# Designing a minibinder for a putative nucleotide-diphospho-sugar transferase

The target is a putative nucleotide-diphospho-sugar transferase from Gammaproteobacteria.

Target sequence: GRFTWMKQKITLGIVASGVNLFMFDADVVLFDVPDTKSMLSKPVDVLYQIDYMDYHGAYLNGPDWTKNYLDEVHEHESNFNSGQMWYKASKRVSTWLQMSLAHGVQCAPSCGLEQNVLYEASRMASTTGDESLGVEPFELTLDRLPITYATHCSRTTDMMNDWEVVSHFPEFITLHMCCAGSKYIGMGNALAKRKCSIETPNPNCIDVRASA

Starting binder: SKKIKINLYLPKDAPNFIMIQVDEDDEEVMELLYDFFDAAVKAIRNAPEEEREEILEEVKEEIIEENPGKVETDEVIEIMEELAEIILEIFNN

Co-folded model of the target and the binder:
Amino acid sequence: GRFTWMKQKITLGIVASGVNLFMFDADVVLFDVPDTKSMLSKPVDVLYQIDYMDYHGAYLNGPDWTKNYLDEVHEHESNFNSGQMWYKASKRVSTWLQMSLAHGVQCAPSCGLEQNVLYEASRMASTTGDESLGVEPFELTLDRLPITYATHCSRTTDMMNDWEVVSHFPEFITLHMCCAGSKYIGMGNALAKRKCSIETPNPNCIDVRASA
Amino acid sequence: SKKIKINLYLPKDAPNFIMIQVDEDDEEVMELLYDFFDAAVKAIRNAPEEEREEILEEVKEEIIEENPGKVETDEVIEIMEELAEIILEIFNN
């Protein structure tokens, strides 16, 4: 809707000013401080959150699940969620964001979500550019954020819910509650669960959810 | 009362880098904050470093004057002040 375009406008304004930006939706829980130095060192323009995860399959693959799962996620080239996005400030990134806004204005509401518009504009950047903006094709490099910037959405849901995913994956830096039925309750439960690991109880843990 | 939630994170070890978490609930406040950010950057980009803080204060006051009824809460004013601090940090480094 309109708020989605405002998010893109703000993103463009900041990036066009020469400022690198990590943008999070309001339903993202931050468990730890993002590793911004690692992100700045990567030779990419944009890092994006994957949209869906197969947590059941990943959990069964044992302790090296993040490596194995990431290697097998290549089939989901459009596995793109805009709820966690890192942008390296540059003219080509700001041009891509301008193309995204222009495309979204033309195709809304039929193009659906903001992330669809961003993805489509990334394809246009490398193929046709944007004749209406006078933009010739250019190279835009996108890659996935590490899986530690996590999605709540699972292709398999047998054993996962809003608050239990955190106990199985203590390495998460964030969790985007994109598929949670009650997002703010889910965020609260995830935070409480992180502090009170089922496998390694923390005696300093305060269970703000269990005391009701 | 309507609650505005914009969390700004300035990493200590990553100059020229901000992290923003946005609340989807108030399009008018978000548009106002965008207008402030855009005006602020344009106003200070070519200004001498020693004048930038005063210029940002003037831009903030102008945005407040142009949007009566939208910036009457201390919360919106505090967010603009936090944005101004981030903008100064970025352009003065």

None of these binders has been made or tested; all structures and binding effects are predictions.

## 1. M19L

Met19, in the binder's second strand, rests against target Phe22, Phe24 and Pro34. Would you expect M19L to loosen the hold of the parent sequence, our best design so far?

Result: Yes, the predicted hold loosens. No reliable pose emerges. Branched leucine may fit between these rings less well than flexible methionine.

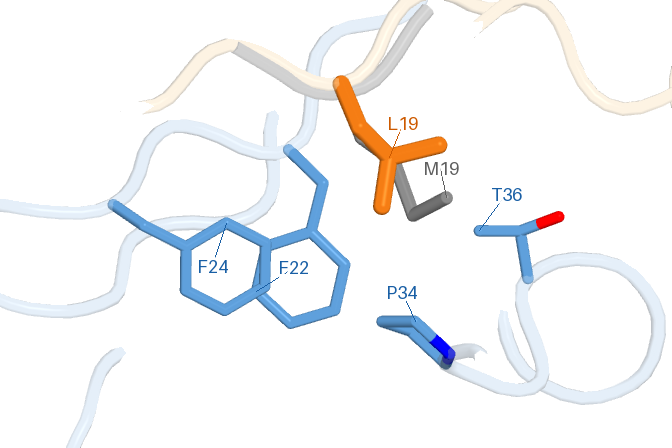
M19L beside target Phe22, Phe24, Pro34 and Thr36, with the old side chain gray, the new one orange and target residues blue. Dashes in these pictures mark polar contacts in a single prediction; some don't hold up in repeat predictions, and the text doesn't count them.

## 2. V22A

On the same strand, binder Val22 touches target Met23 and forms backbone hydrogen bonds with Phe24 and Ala26. How does V22A compare with the parent sequence?

Result: It probably outperforms it, and is carried forward. Ala22 only grazes target Ala26. Binder Phe17 gains target Leu21, binder Tyr34 shifts from target Lys9 to Gly13, and binder Phe37 loses Gly13. These changes do not clearly explain the gain.

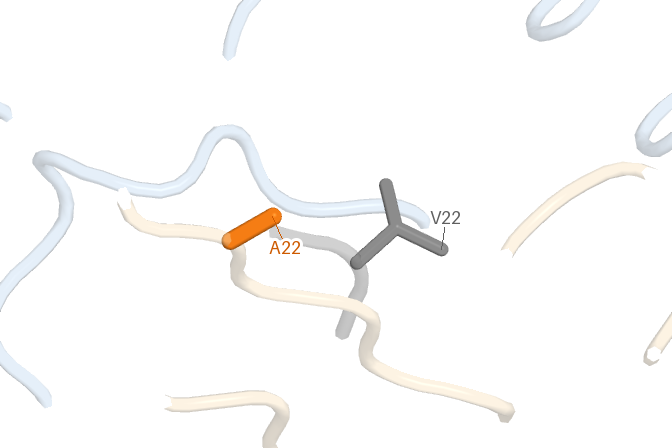
V22A, with the old binder overlaid on the new pose and no target residue close enough to draw.

## 3. E82Q

Glu82, in the binder's third helix, has no consistent target contact. Is binding lost with E82Q?

Result: No, predicted binding is about preserved, and the parent sequence stays. Glutamine makes no lasting contact either, so this charge seems to matter little.

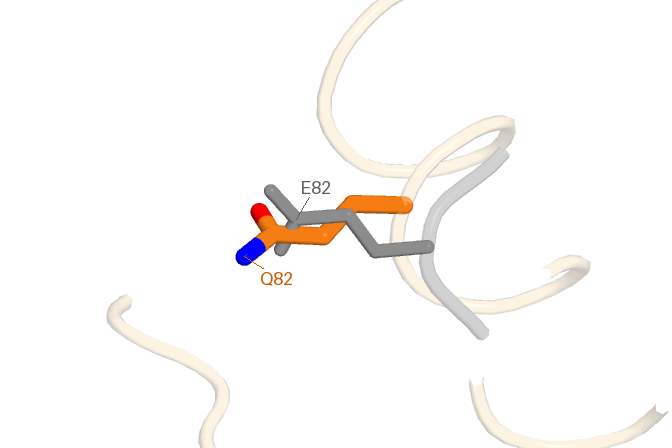
E82Q, with no target residue near enough to show.

## 4. Q21I

Gln21, in the binder's second strand, lies against target Ala26 and hydrogen-bonds to the backbone of Asp25, Ala26 and Val28. Does Q21I leave the binder better or worse at holding the target?

Result: Far worse, the prediction says. The candidate finds no dependable pose, probably because a hydrocarbon side chain cannot replace the amide's hydrogen bonds.

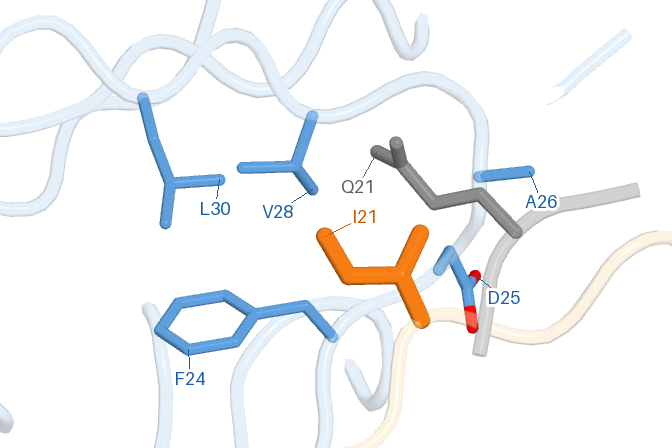
Q21I among target Phe24, Asp25, Ala26, Val28 and Leu30.

## 5. I18L

In the current parent sequence, strand residue Ile18 only brushes target Ile14, Leu21 and Phe22. What is the likely effect of I18L?

Result: Likely a gain in binding, and the mutation is kept. Leu18 nestles against target Ile14 and Leu21, with backbone hydrogen bonds to Asn20 and Phe22. Moving the branch farther from the backbone may let both the side chain and the strand settle.

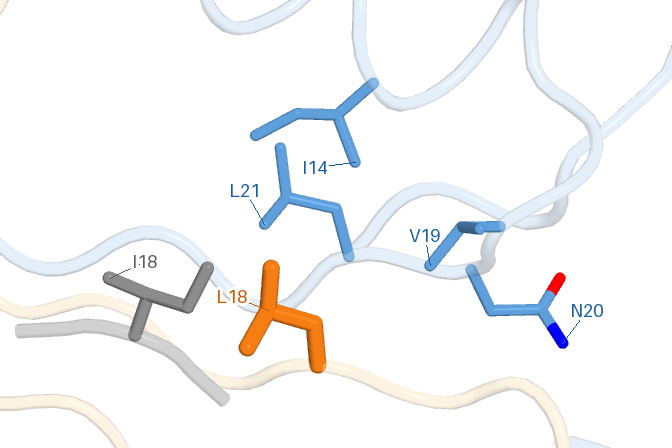
I18L near target Ile14, Val19, Asn20 and Leu21, with the old binder overlaid on the new pose.

## 6. R45Y

Arg45, in the binder's first helix, hydrogen-bonds to the backbone of target Ser17. Would you expect R45Y to weaken the grip?

Result: Yes, the modelled grip weakens. Tyrosine makes no stable contact, and binder Met19 loses target Thr36. A rigid ring probably cannot reproduce arginine's long reach to the backbone.

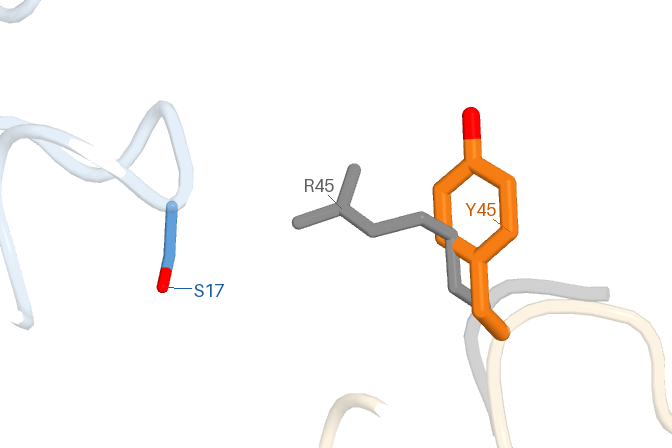
R45Y beside target Ser17.

## 7. L18H

Binder Leu18 sits against target Ile14 and Leu21 while its backbone pairs with Asn20 and Phe22. How does L18H measure up to the parent sequence?

Result: It probably underperforms by a wide margin. No convincing pose is found. A polar ring seems a poor match for this hydrophobic patch.

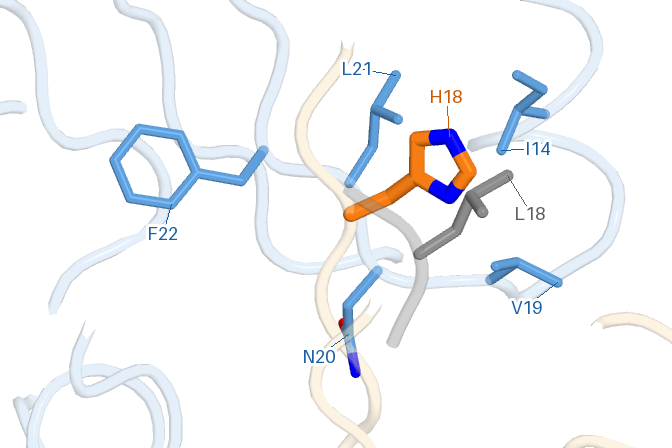
L18H overlaid on the earlier design's pose, near target Ile14, Val19, Asn20, Leu21 and Phe22.

## 8. L18W

The next candidate again replaces binder Leu18, the neighbor of target Ile14 and Leu21. Is binding lost with L18W?

Result: Yes, predicted binding declines sharply, again without a reliable pose. Tryptophan is largely hydrophobic but probably too bulky. Taken together, the variants suggest that this site selects for shape as well as greasiness.

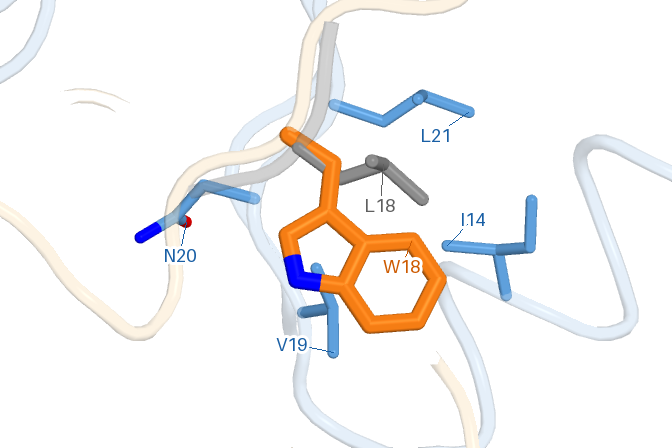
L18W among target Ile14, Val19, Asn20 and Leu21.

## 9. R45F

Return to binder Arg45 and its hydrogen bond to the backbone of target Ser17. With R45F, does the candidate hold the target more or less firmly than the parent sequence?

Result: Less firmly, as computed. Phe45 finds no lasting partner. Binder Met30 and Tyr34 pick up target Phe3 and Lys9, respectively, while binder Phe17, Met19 and Tyr34 lose target Leu21, Thr36 and Gly13. Both aromatic replacements give up the Ser17 bond, the likeliest shared cause.

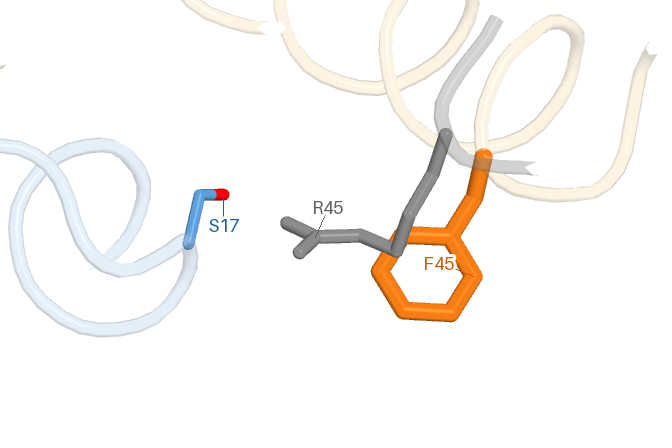
R45F next to target Ser17.

## 10. Q21A

Binder Gln21 now touches target Phe24 and Ala26 and hydrogen-bonds to the backbone of Asp25 and Val28. What is the likely effect of Q21A?

Result: Likely a large loss in binding. Ala21 retains only target Phe24. Binder Ala22 loses its backbone bond to that residue, and binder Phe17 and Met19 lose target Leu40 and Thr36. A new salt bridge from binder Glu27 to target Arg2 does not compensate. Small and large nonpolar replacements both suffer, which points to the missing amide.

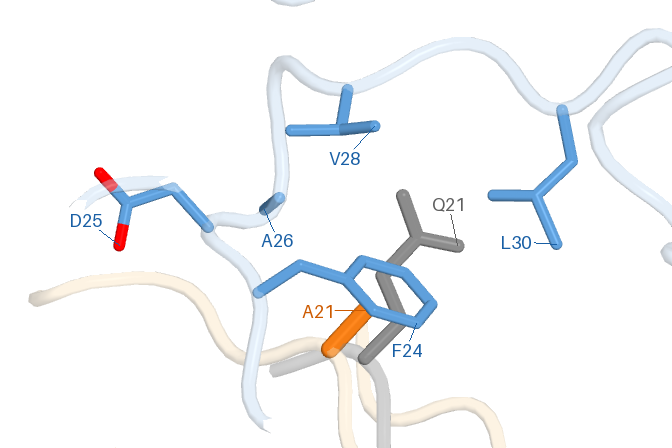
Q21A with target Phe24, Asp25, Ala26, Val28 and Leu30.

## 11. Y34H

Tyr34, in the binder's first helix, leans on target Ile10 and Gly13. Would you expect Y34H to loosen the hold?

Result: No, the predicted hold is about unchanged, so tyrosine stays. His34 touches target Met6, Lys9 and Ile10, while binder Met19 loses target Thr36. This helix surface appears to accept either ring.

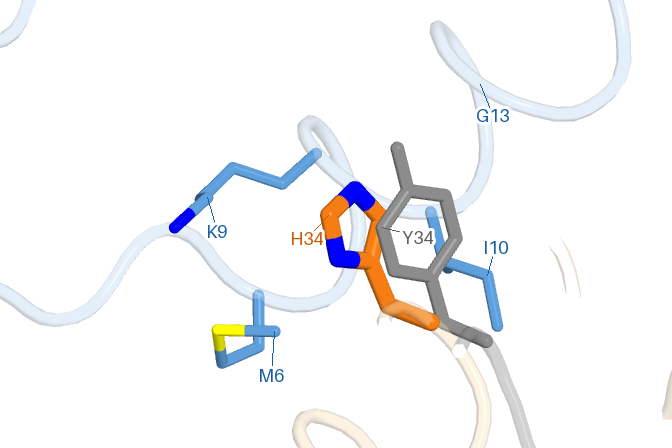
Y34H against target Met6, Lys9, Ile10 and Gly13.

## 12. E24G

Glu24, in the loop after the binder's second strand, has no persistent target contact. How does E24G compare with the parent sequence?

Result: It probably falls far short, and yields no trustworthy pose. Contacts do not explain this. Glycine may make the link between strand and helix too flexible, or the lost charge may matter.

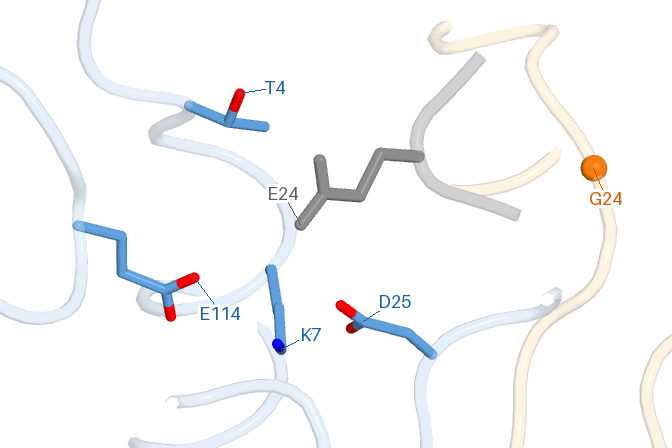
E24G overlaid on the earlier design's pose, near target Thr4, Lys7, Asp25 and Glu114.

## 13. I79L

Ile79, in the binder's third helix, has no steady partner on the target. Is binding lost with I79L?

Result: No, predicted binding improves, and this becomes the parent sequence. Leu79 also lacks a steady partner. Binder Glu27 gains target Met6 and binder Met19 loses target Thr36, which hardly explains the improvement. Leucine's greater preference for helices may help the binder hold its shape.

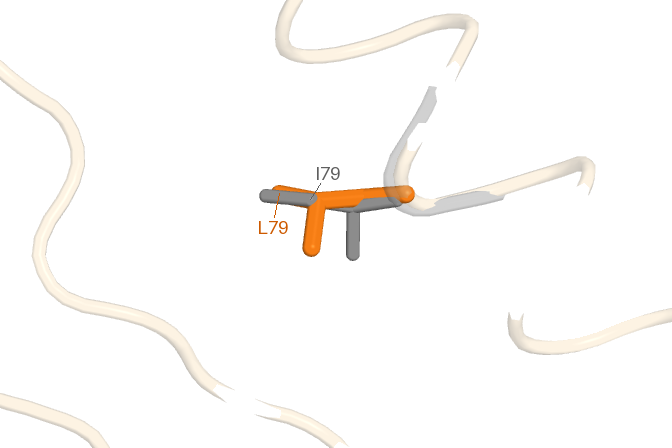
I79L, with no target residue close enough to appear.

## 14. F37W

Phe37, in the binder's first helix, presses on target Ile14 and Ser17. Does F37W leave the binder better or worse at gripping the target?

Result: Better, by prediction, and the mutation is retained. Trp37 keeps both contacts, reaches target Val19, and hydrogen-bonds to Ser17 and the backbone of Gly13. Binder Tyr9, Pro11 and Phe17 gain target Phe24, Thr36 and Met39, respectively, though Phe17 loses target Leu21 and binder Tyr34 loses Gly13. The larger ring probably helps by adding both surface and a hydrogen-bond donor.

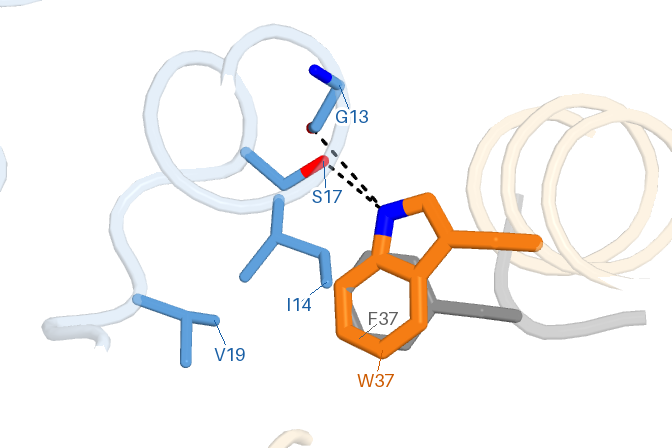
F37W beside target Gly13, Ile14, Ser17 and Val19.

## 15. E24D

In the current parent sequence, loop residue Glu24 touches target Phe3. What is the likely effect of E24D?

Result: Likely no real change, so glutamate stays. Asp24 touches target Thr4 instead. Unlike glycine, it keeps the charge and restrains the backbone, and either could account for the tolerance.

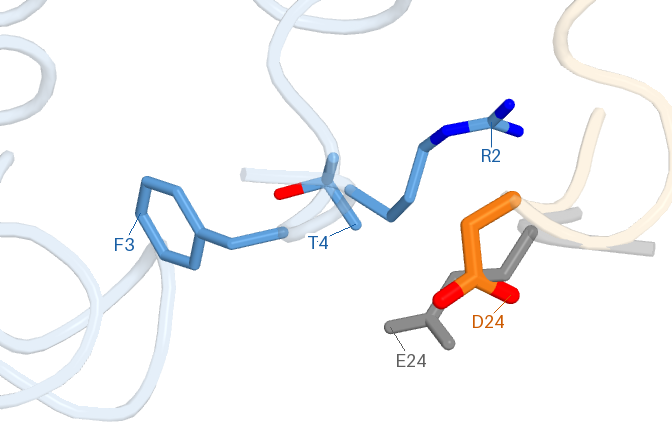
E24D near target Arg2, Phe3 and Thr4.

## What this target wants

The best design combines V22A, I18L, I79L and F37W. It is predicted to bind far better than the starting binder, with a confidently modelled interface.

Final binder: SKKIKINLYLPKDAPNFLMIQADEDDEEVMELLYDFWDAAVKAIRNAPEEEREEILEEVKEEIIEENPGKVETDEVIELMEELAEIILEIFNN

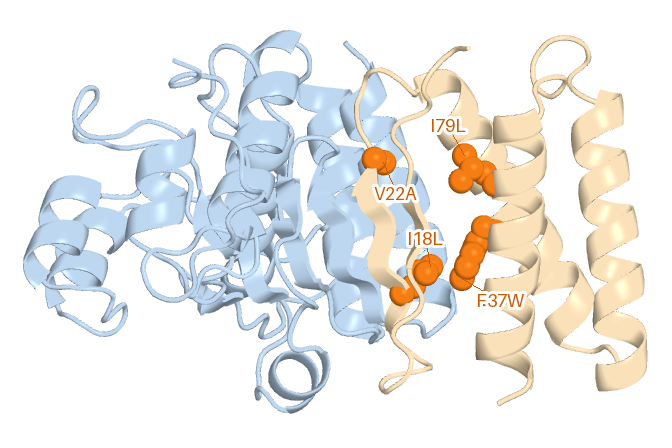
The final complex, with the target pale blue, the binder pale orange and side chains that differ from the start as orange spheres.

The predictions favor a binder strand that pairs, backbone to backbone, with the target from Asn20 to Ala26. Along it, binder Phe17 and Ile20 supply hydrophobic packing, though neither was varied. Position 18 favors leucine against target Ile14 and Leu21, and position 19 favors methionine against target Phe22 and Pro34. Position 21 prefers glutamine's amide for bonding to the target backbone, and position 22 prefers small alanine to valine.

On the binder's first helix, the predictions favor tryptophan at 37 and arginine at 45, both hydrogen-bonding around target Ser17, with either tyrosine or histidine at 34. Either acid suits position 24, and leucine helps at 79 without steady target contact.

The changes to avoid, by these predictions, are histidine or tryptophan at 18, leucine at 19, nonpolar residues at 21, glycine at 24 and aromatic rings at 45.